Scientist: What surface does this nanobody cover on its target, a bacterial PIN domain-containing protein?

The target sequence is: MNLFFDTSALVKYFHIEEGTEQVTALIHDSDHEVWILGLARTEFISALFKKYRTRVIDSEQLDLAIAGFEVEYTTFNVEPLSPSVTREAEELLKKYGKYEGLRTLDALHLGGFRLLADEGWVFVSADEVLCNTARLEGFKVINPCSQNESSN

The starting nanobody is: QVQLVESGGGLVQAGGSLRLSCAASGRTSSIYRMGWFRQAQGKEREFVATINLRFGATYYTNSVKGRFTISRDDATNTVYLQMNSLKPEDTAIYYCAASPYAGVLFFTSEEYYEYWGQGTQVTVSS

Co-folded model of the target and the binder:
Amino acid sequence: MNLFFDTSALVKYFHIEEGTEQVTALIHDSDHEVWILGLARTEFISALFKKYRTRVIDSEQLDLAIAGFEVEYTTFNVEPLSPSVTREAEELLKKYGKYEGLRTLDALHLGGFRLLADEGWVFVSADEVLCNTARLEGFKVINPCSQNESSN
Amino acid sequence: QVQLVESGGGLVQAGGSLRLSCAASGRTSSIYRMGWFRQAQGKEREFVATINLRFGATYYTNSVKGRFTISRDDATNTVYLQMNSLKPEDTAIYYCAASPYAGVLFFTSEEYYEYWGQGTQVTVSS
Repeated sequence: MNLFFDTSALVKYFHIEEGTEQVTALIHDSDHEVWILGLARTEFISALFKKYRTRVIDSEQLDLAIAGFEVEYTTFNVEPLSPSVTREAEELLKKYGKYEGLRTLDALHLGGFRLLADEGWVFVSADEVLCNTARLEGFKVINPCSQNESSN
Repeated sequence: QVQLVESGGGLVQAGGSLRLSCAASGRTSSIYRMGWFRQAQGKEREFVATINLRFGATYYTNSVKGRFTISRDDATNTVYLQMNSLKPEDTAIYYCAASPYAGVLFFTSEEYYEYWGQGTQVTVSS
């Protein structure tokens, strides 16, 4: 199965938080191919430096996390941030910017997915607003923080 | 749950080599990272090395880089620690540890690892 992760879902693999167990299981399933947009690398590095500035991690932890991410990143299938992805994102913004509130970074991830995706591909995002937009576009979606509704 | 069994410890001369093994059994499909910690007499347990079980990415504490190599056998859920150029300062009980997480933050902390072996003694004499 081909799974395309946005940054909101991808970070859960690298940092323990809500949804980490589901994301880790999805990524470690040997029948799954993991896809990301190259932008996700930039966004993840930015998030690590924010953790450093806010004193969540120290300098040694930052250096280890960057080095570790760069090694494990090479194991994913990476779609480059191309002019074609940008054009897809602009089309999605024109369609979903008014009422769904689609913004630039989210549109780039979804545009990259739309450019690559074929039958049976799944968009993986922890951002429920983006997940709803992807569903409106007709895509299969997994939100790793989503749970079955309780009967009570 | 998951059981970890270390082997391969012993007495060795300075400059020598040892290979430690850690076999994981039980619900091994629920672990994604394995590593080694060590505890010298009178000291706190410290991180030595870790490996991502899907992708094989490895990390080492600075004092063992270039001398120790962590590796895995994909078929058997076994990880190894090859220890070369051993020094008296490497004398410790070596513990295997396993985690349900594979992330790059905090894997040098003991709290990151849920499962632990009983330890195997490594003694390096001059």

Colleague: A mostly helical surface, where target F14, L48, L64, A65 and G68 form a nonpolar patch alongside polar Y13, H28 and E72. All structures and outcomes here are computed predictions, untested by experiment. Numbering is sequential along each chain, not an antibody scheme, and residues are the binder's unless I label them as the target's.

Scientist: What happens to binding when the binder carries N52L, in CDR2?

Colleague: Predicted binding stays about level, so the start remains the running best. Asparagine hydrogen-bonds to target Y13 and E72, while leucine makes no lasting contact. The binder shifts and R54 gains a salt bridge to target E72, which may compensate.

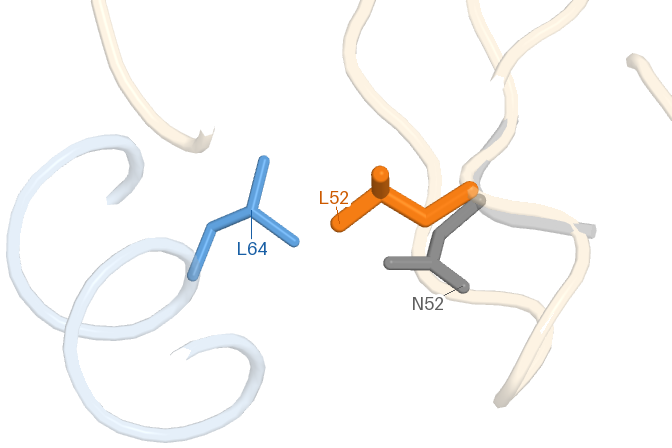
N52L near target L64, with the old binder overlaid on the new pose, the old side chain gray, the new one orange and the target blue. In every panel, a dashed line is a polar contact in that particular model; the discussion ignores those that don't recur across predictions.

Scientist: True or false: the V104R variant binds less tightly than the running best.

Colleague: True, it is predicted to bind far less tightly. This CDR3 valine rests against target F14, A65 and G68, with a backbone hydrogen bond to that phenylalanine. With arginine, the binder cannot be placed reliably. A long, charged side chain probably suits this nonpolar patch poorly.

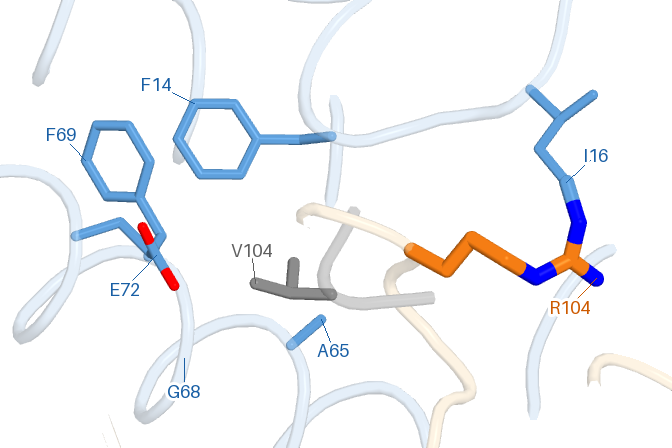
V104R with target F14, I16, A65, G68, F69 and E72.

Scientist: Does F55L disrupt association with the target?

Colleague: No, predicted association improves, and this becomes the running best. The CDR2 phenylalanine lies against target I27, T75 and F76; leucine, in a shifted pose, meets target A67 and V71. Y32 gains hydrogen bonds to target Y13 and H28, while R33 loses its salt bridge to target E72. The smaller hydrophobe may let the binder settle better.

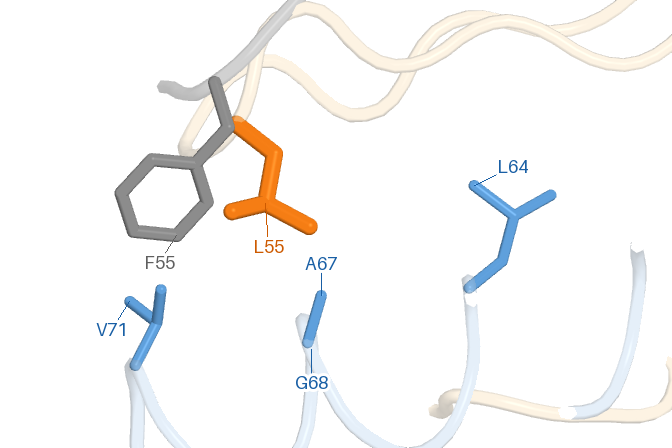
F55L with target L64, A67, G68 and V71, the old binder overlaid on the new pose.

Scientist: How would you describe the impact of adding G56D?

Colleague: Positive, by prediction, so it joins F55L in the running best. Neither residue keeps contact with the target, but Y32 and N52 gain hydrogen bonds to target E72, while R54 loses its salt bridge there. Aspartate may act indirectly, restricting a CDR2 loop that glycine leaves flexible.

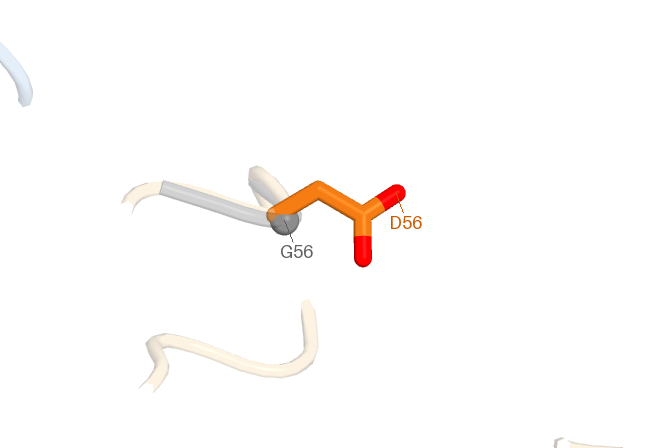
G56D, with the old binder overlaid on the new pose and no target residue close enough to draw.

Scientist: What happens to binding with R54L?

Colleague: Predicted binding deteriorates sharply, so arginine stays. In this pose the CDR2 arginine only grazes target I27 and H28, and leucine grazes that histidine, which hardly explains the drop. Packing is lost elsewhere, including Y32 against target E72 and N62 against target E60.

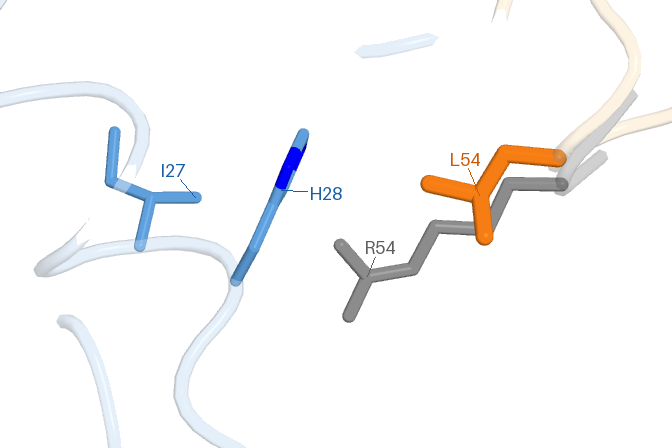
R54L with target I27 and H28.

Scientist: True or false: the G103T variant binds less tightly than the running best.

Colleague: True, modelled binding is weaker. This CDR3 glycine lightly brushes target Y13 and F14, whereas threonine leans on target I16. An added contact doesn't explain a loss; perhaps the loop needs glycine's backbone freedom.

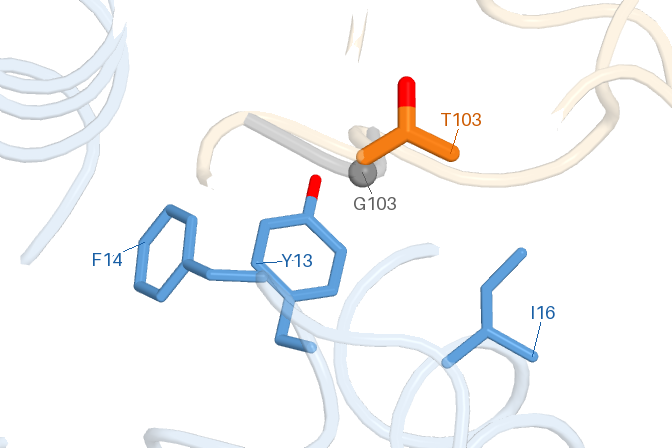
G103T with target Y13, F14 and I16.

Scientist: Does Y59V disrupt association?

Colleague: Yes, severely, in the prediction. The CDR2 tyrosine spans target L64, A67 and G68, while valine reaches only the leucine. Y32 also loses its hydrogen bonds to target Y13 and E72. Valine seems too short to cover this stretch of helix.

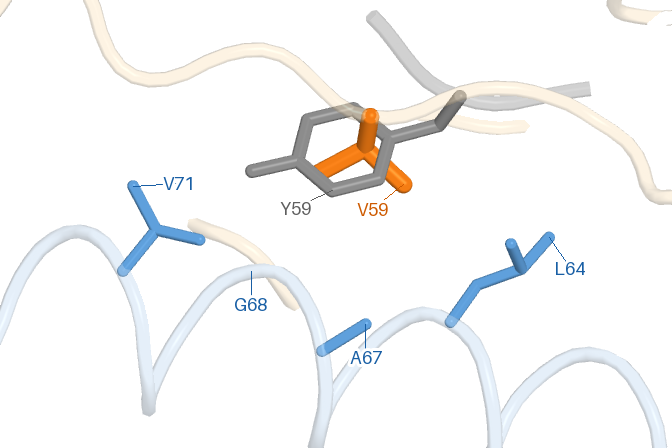
Y59V with target L64, A67, G68 and V71.

Scientist: And the impact of Y59W?

Colleague: Strongly negative, as computed, so tyrosine stays. Tryptophan keeps target G68 but trades target L64 and A67 for V71, and framework T61 and N62 lose their hydrogen bonds to target E60. With both smaller and larger replacements faring badly, tyrosine's particular fit probably matters.

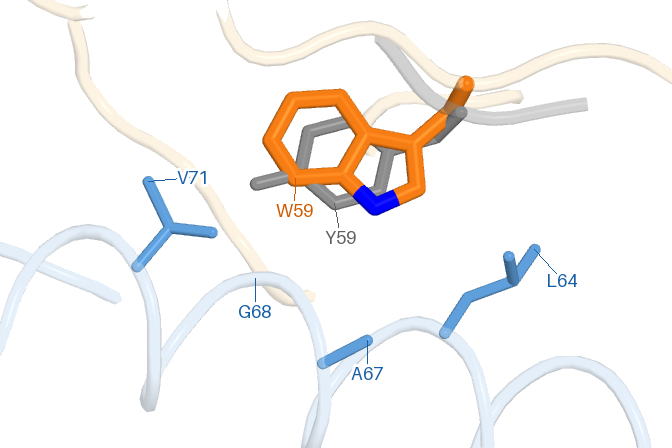
Y59W with target L64, A67, G68 and V71.

Scientist: What happens when the binder carries Y32L, in CDR1?

Colleague: Binding is expected to improve, and the running best now carries Y32L, F55L and G56D. Tyrosine hydrogen-bonds to target Y13 and E72, whereas leucine merely skims target H28. R54 takes over both partners, with a hydrogen bond to target Y13 and a salt bridge to target E72. Removing the tyrosine may open this polar site to a better-suited, positively charged group.

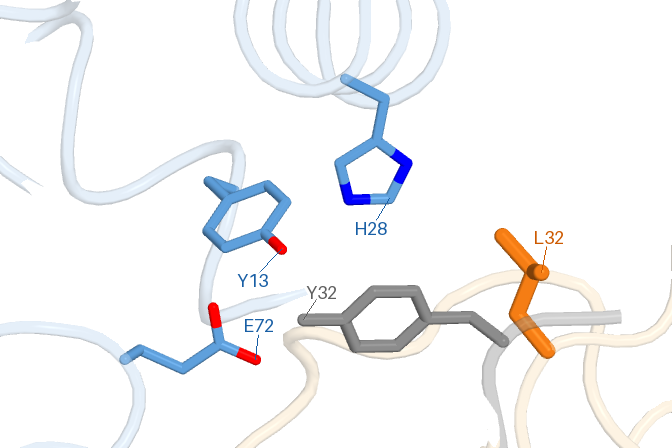
Y32L with target Y13, H28 and E72.

Scientist: True or false: the G103E variant binds less tightly than the running best.

Colleague: True, and by a wide predicted margin. Where glycine hardly reaches the target, glutamate hydrogen-bonds to target H15 and the backbone of target I16. But the pose moves, and R54 loses its hydrogen bonds to target Y13 and H28. As with threonine, new contacts apparently cannot repay the loss of glycine.

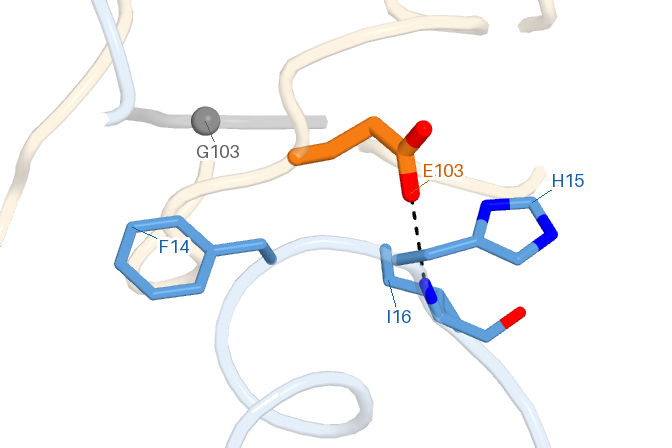
G103E with target F14, H15 and I16, the old binder overlaid on the new pose.

Scientist: Does E110D disrupt association?

Colleague: No, modelled association is essentially unaffected, and the running best keeps glutamate. Neither acid at this CDR3 position steadily engages the target, so its length probably matters little.

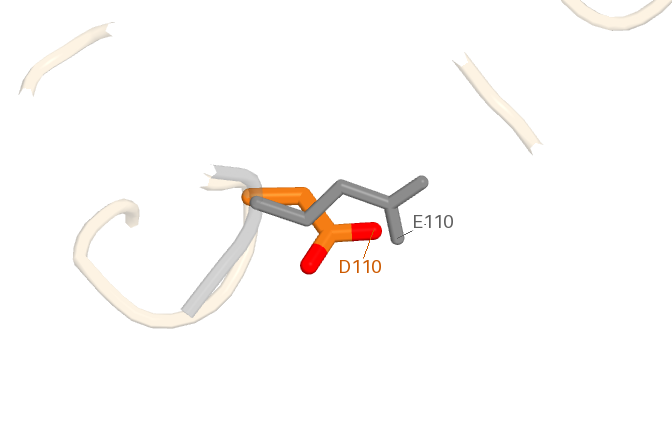
E110D, with no target residue close enough to draw.

Scientist: How would you describe the impact of Y112K?

Colleague: Negative, according to the prediction. The CDR3 tyrosine hydrogen-bonds to target H15 and sits against target I16. Lysine keeps only a glancing touch on the isoleucine, and its flexible chain is probably a poor substitute for the ring.

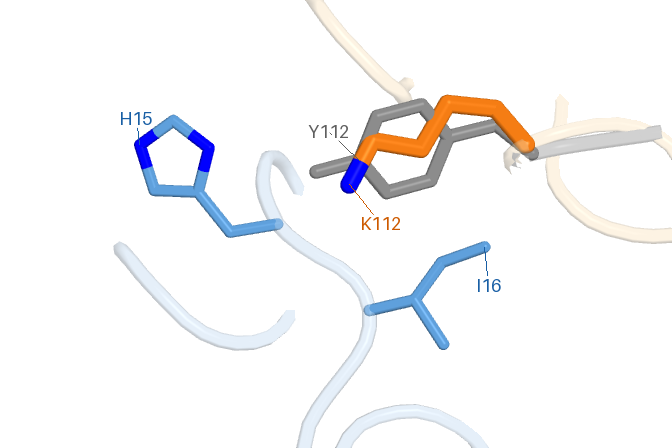
Y112K with target H15 and I16.

Scientist: What happens to binding with D56G, restoring the glycine?

Colleague: Computed binding falls steeply, so aspartate stays. Again neither residue holds a target contact, yet the pose shifts: N52 loses its hydrogen bond to target E72, and R54 those to target Y13 and H28. That supports a role for aspartate in shaping CDR2.

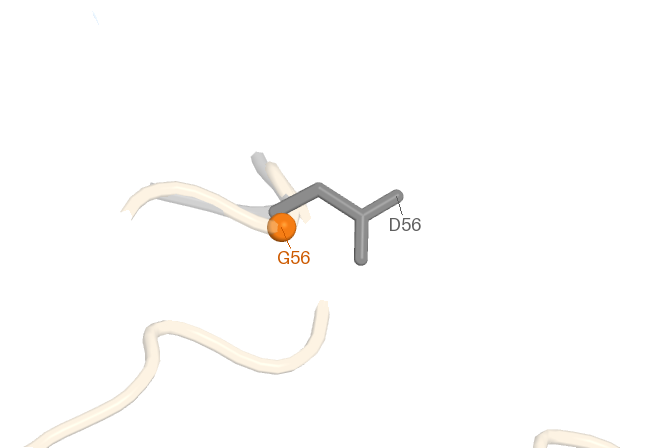
D56G, with the old binder overlaid on the new pose and no target residue close enough to draw.

Scientist: True or false: the R54H variant binds less tightly than the running best.

Colleague: True, it is expected to bind much less tightly. Histidine still rests on target H28, but lacks arginine's hydrogen bonds to target Y13 and H28 and its salt bridge to target E72. Shorter and mostly neutral, it probably cannot link those partners.

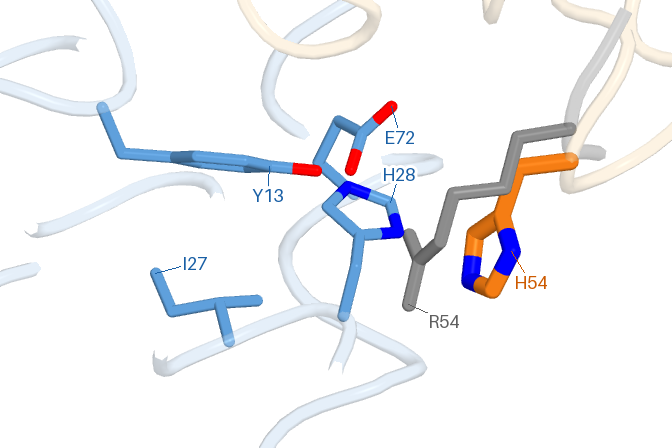
R54H with target Y13, I27, H28 and E72.

Scientist: Does L105D disrupt association?

Colleague: Yes, predicted association weakens, so leucine stays. This CDR3 leucine nestles among target F14, F44, A65, G68 and F69, with a backbone hydrogen bond to target F14. Aspartate instead hydrogen-bonds to target H15 and touches target L48, while F106 loses packing against target L48 and A65. Burying a charge in the nonpolar patch is probably too costly.

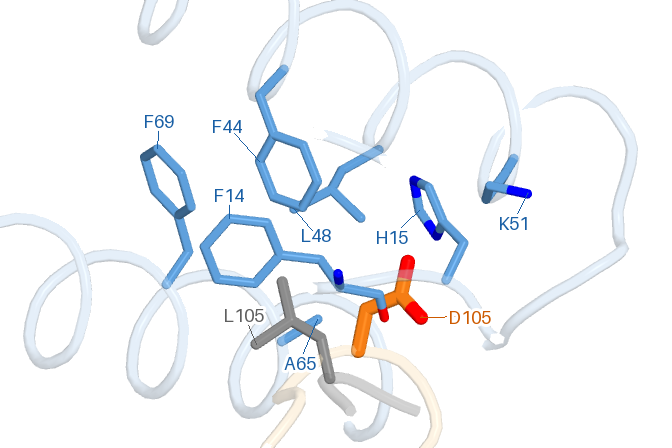
L105D with target F14, H15, F44, L48, K51, A65 and F69.

Scientist: Which design is best overall?

Colleague: The one carrying Y32L, F55L and G56D. It is predicted to bind far better than the start, with a confidently modelled interface.

Its sequence is: QVQLVESGGGLVQAGGSLRLSCAASGRTSSILRMGWFRQAQGKEREFVATINLRLDATYYTNSVKGRFTISRDDATNTVYLQMNSLKPEDTAIYYCAASPYAGVLFFTSEEYYEYWGQGTQVTVSS

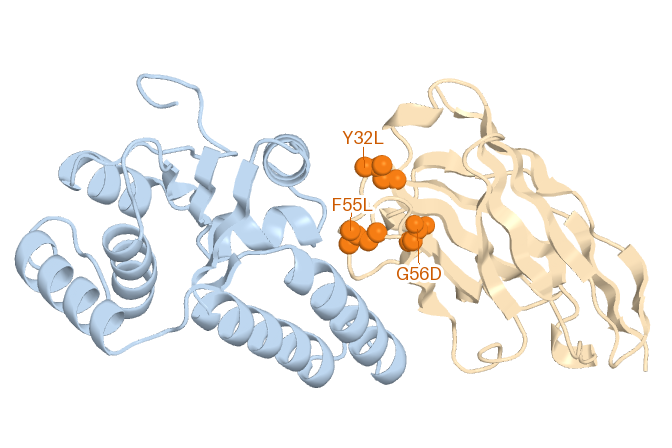
The whole final complex, with the target pale blue, the binder pale orange and the side chains changed by Y32L, F55L and G56D as orange spheres.

Scientist: So what does this target want from a binder?

Colleague: The predictions favor nonpolar CDR3 side chains: L105 in the patch around target F14, V104 against target I16, and F106 against target L48. They also favor glycine at 103 and tyrosine at 112, beside target H15.

In CDR2, they favor a long, positive arginine at 54 linking target Y13, H28 and E72, leucine at 55 against target V71, and tyrosine at 59 across target L64, A67 and G68. Aspartate at 56 and, in CDR1, leucine at 32 appear to help indirectly.

They argue against charge at 104 or 105, a side chain at 103, glycine at 56, and replacing R54, Y59 or Y112.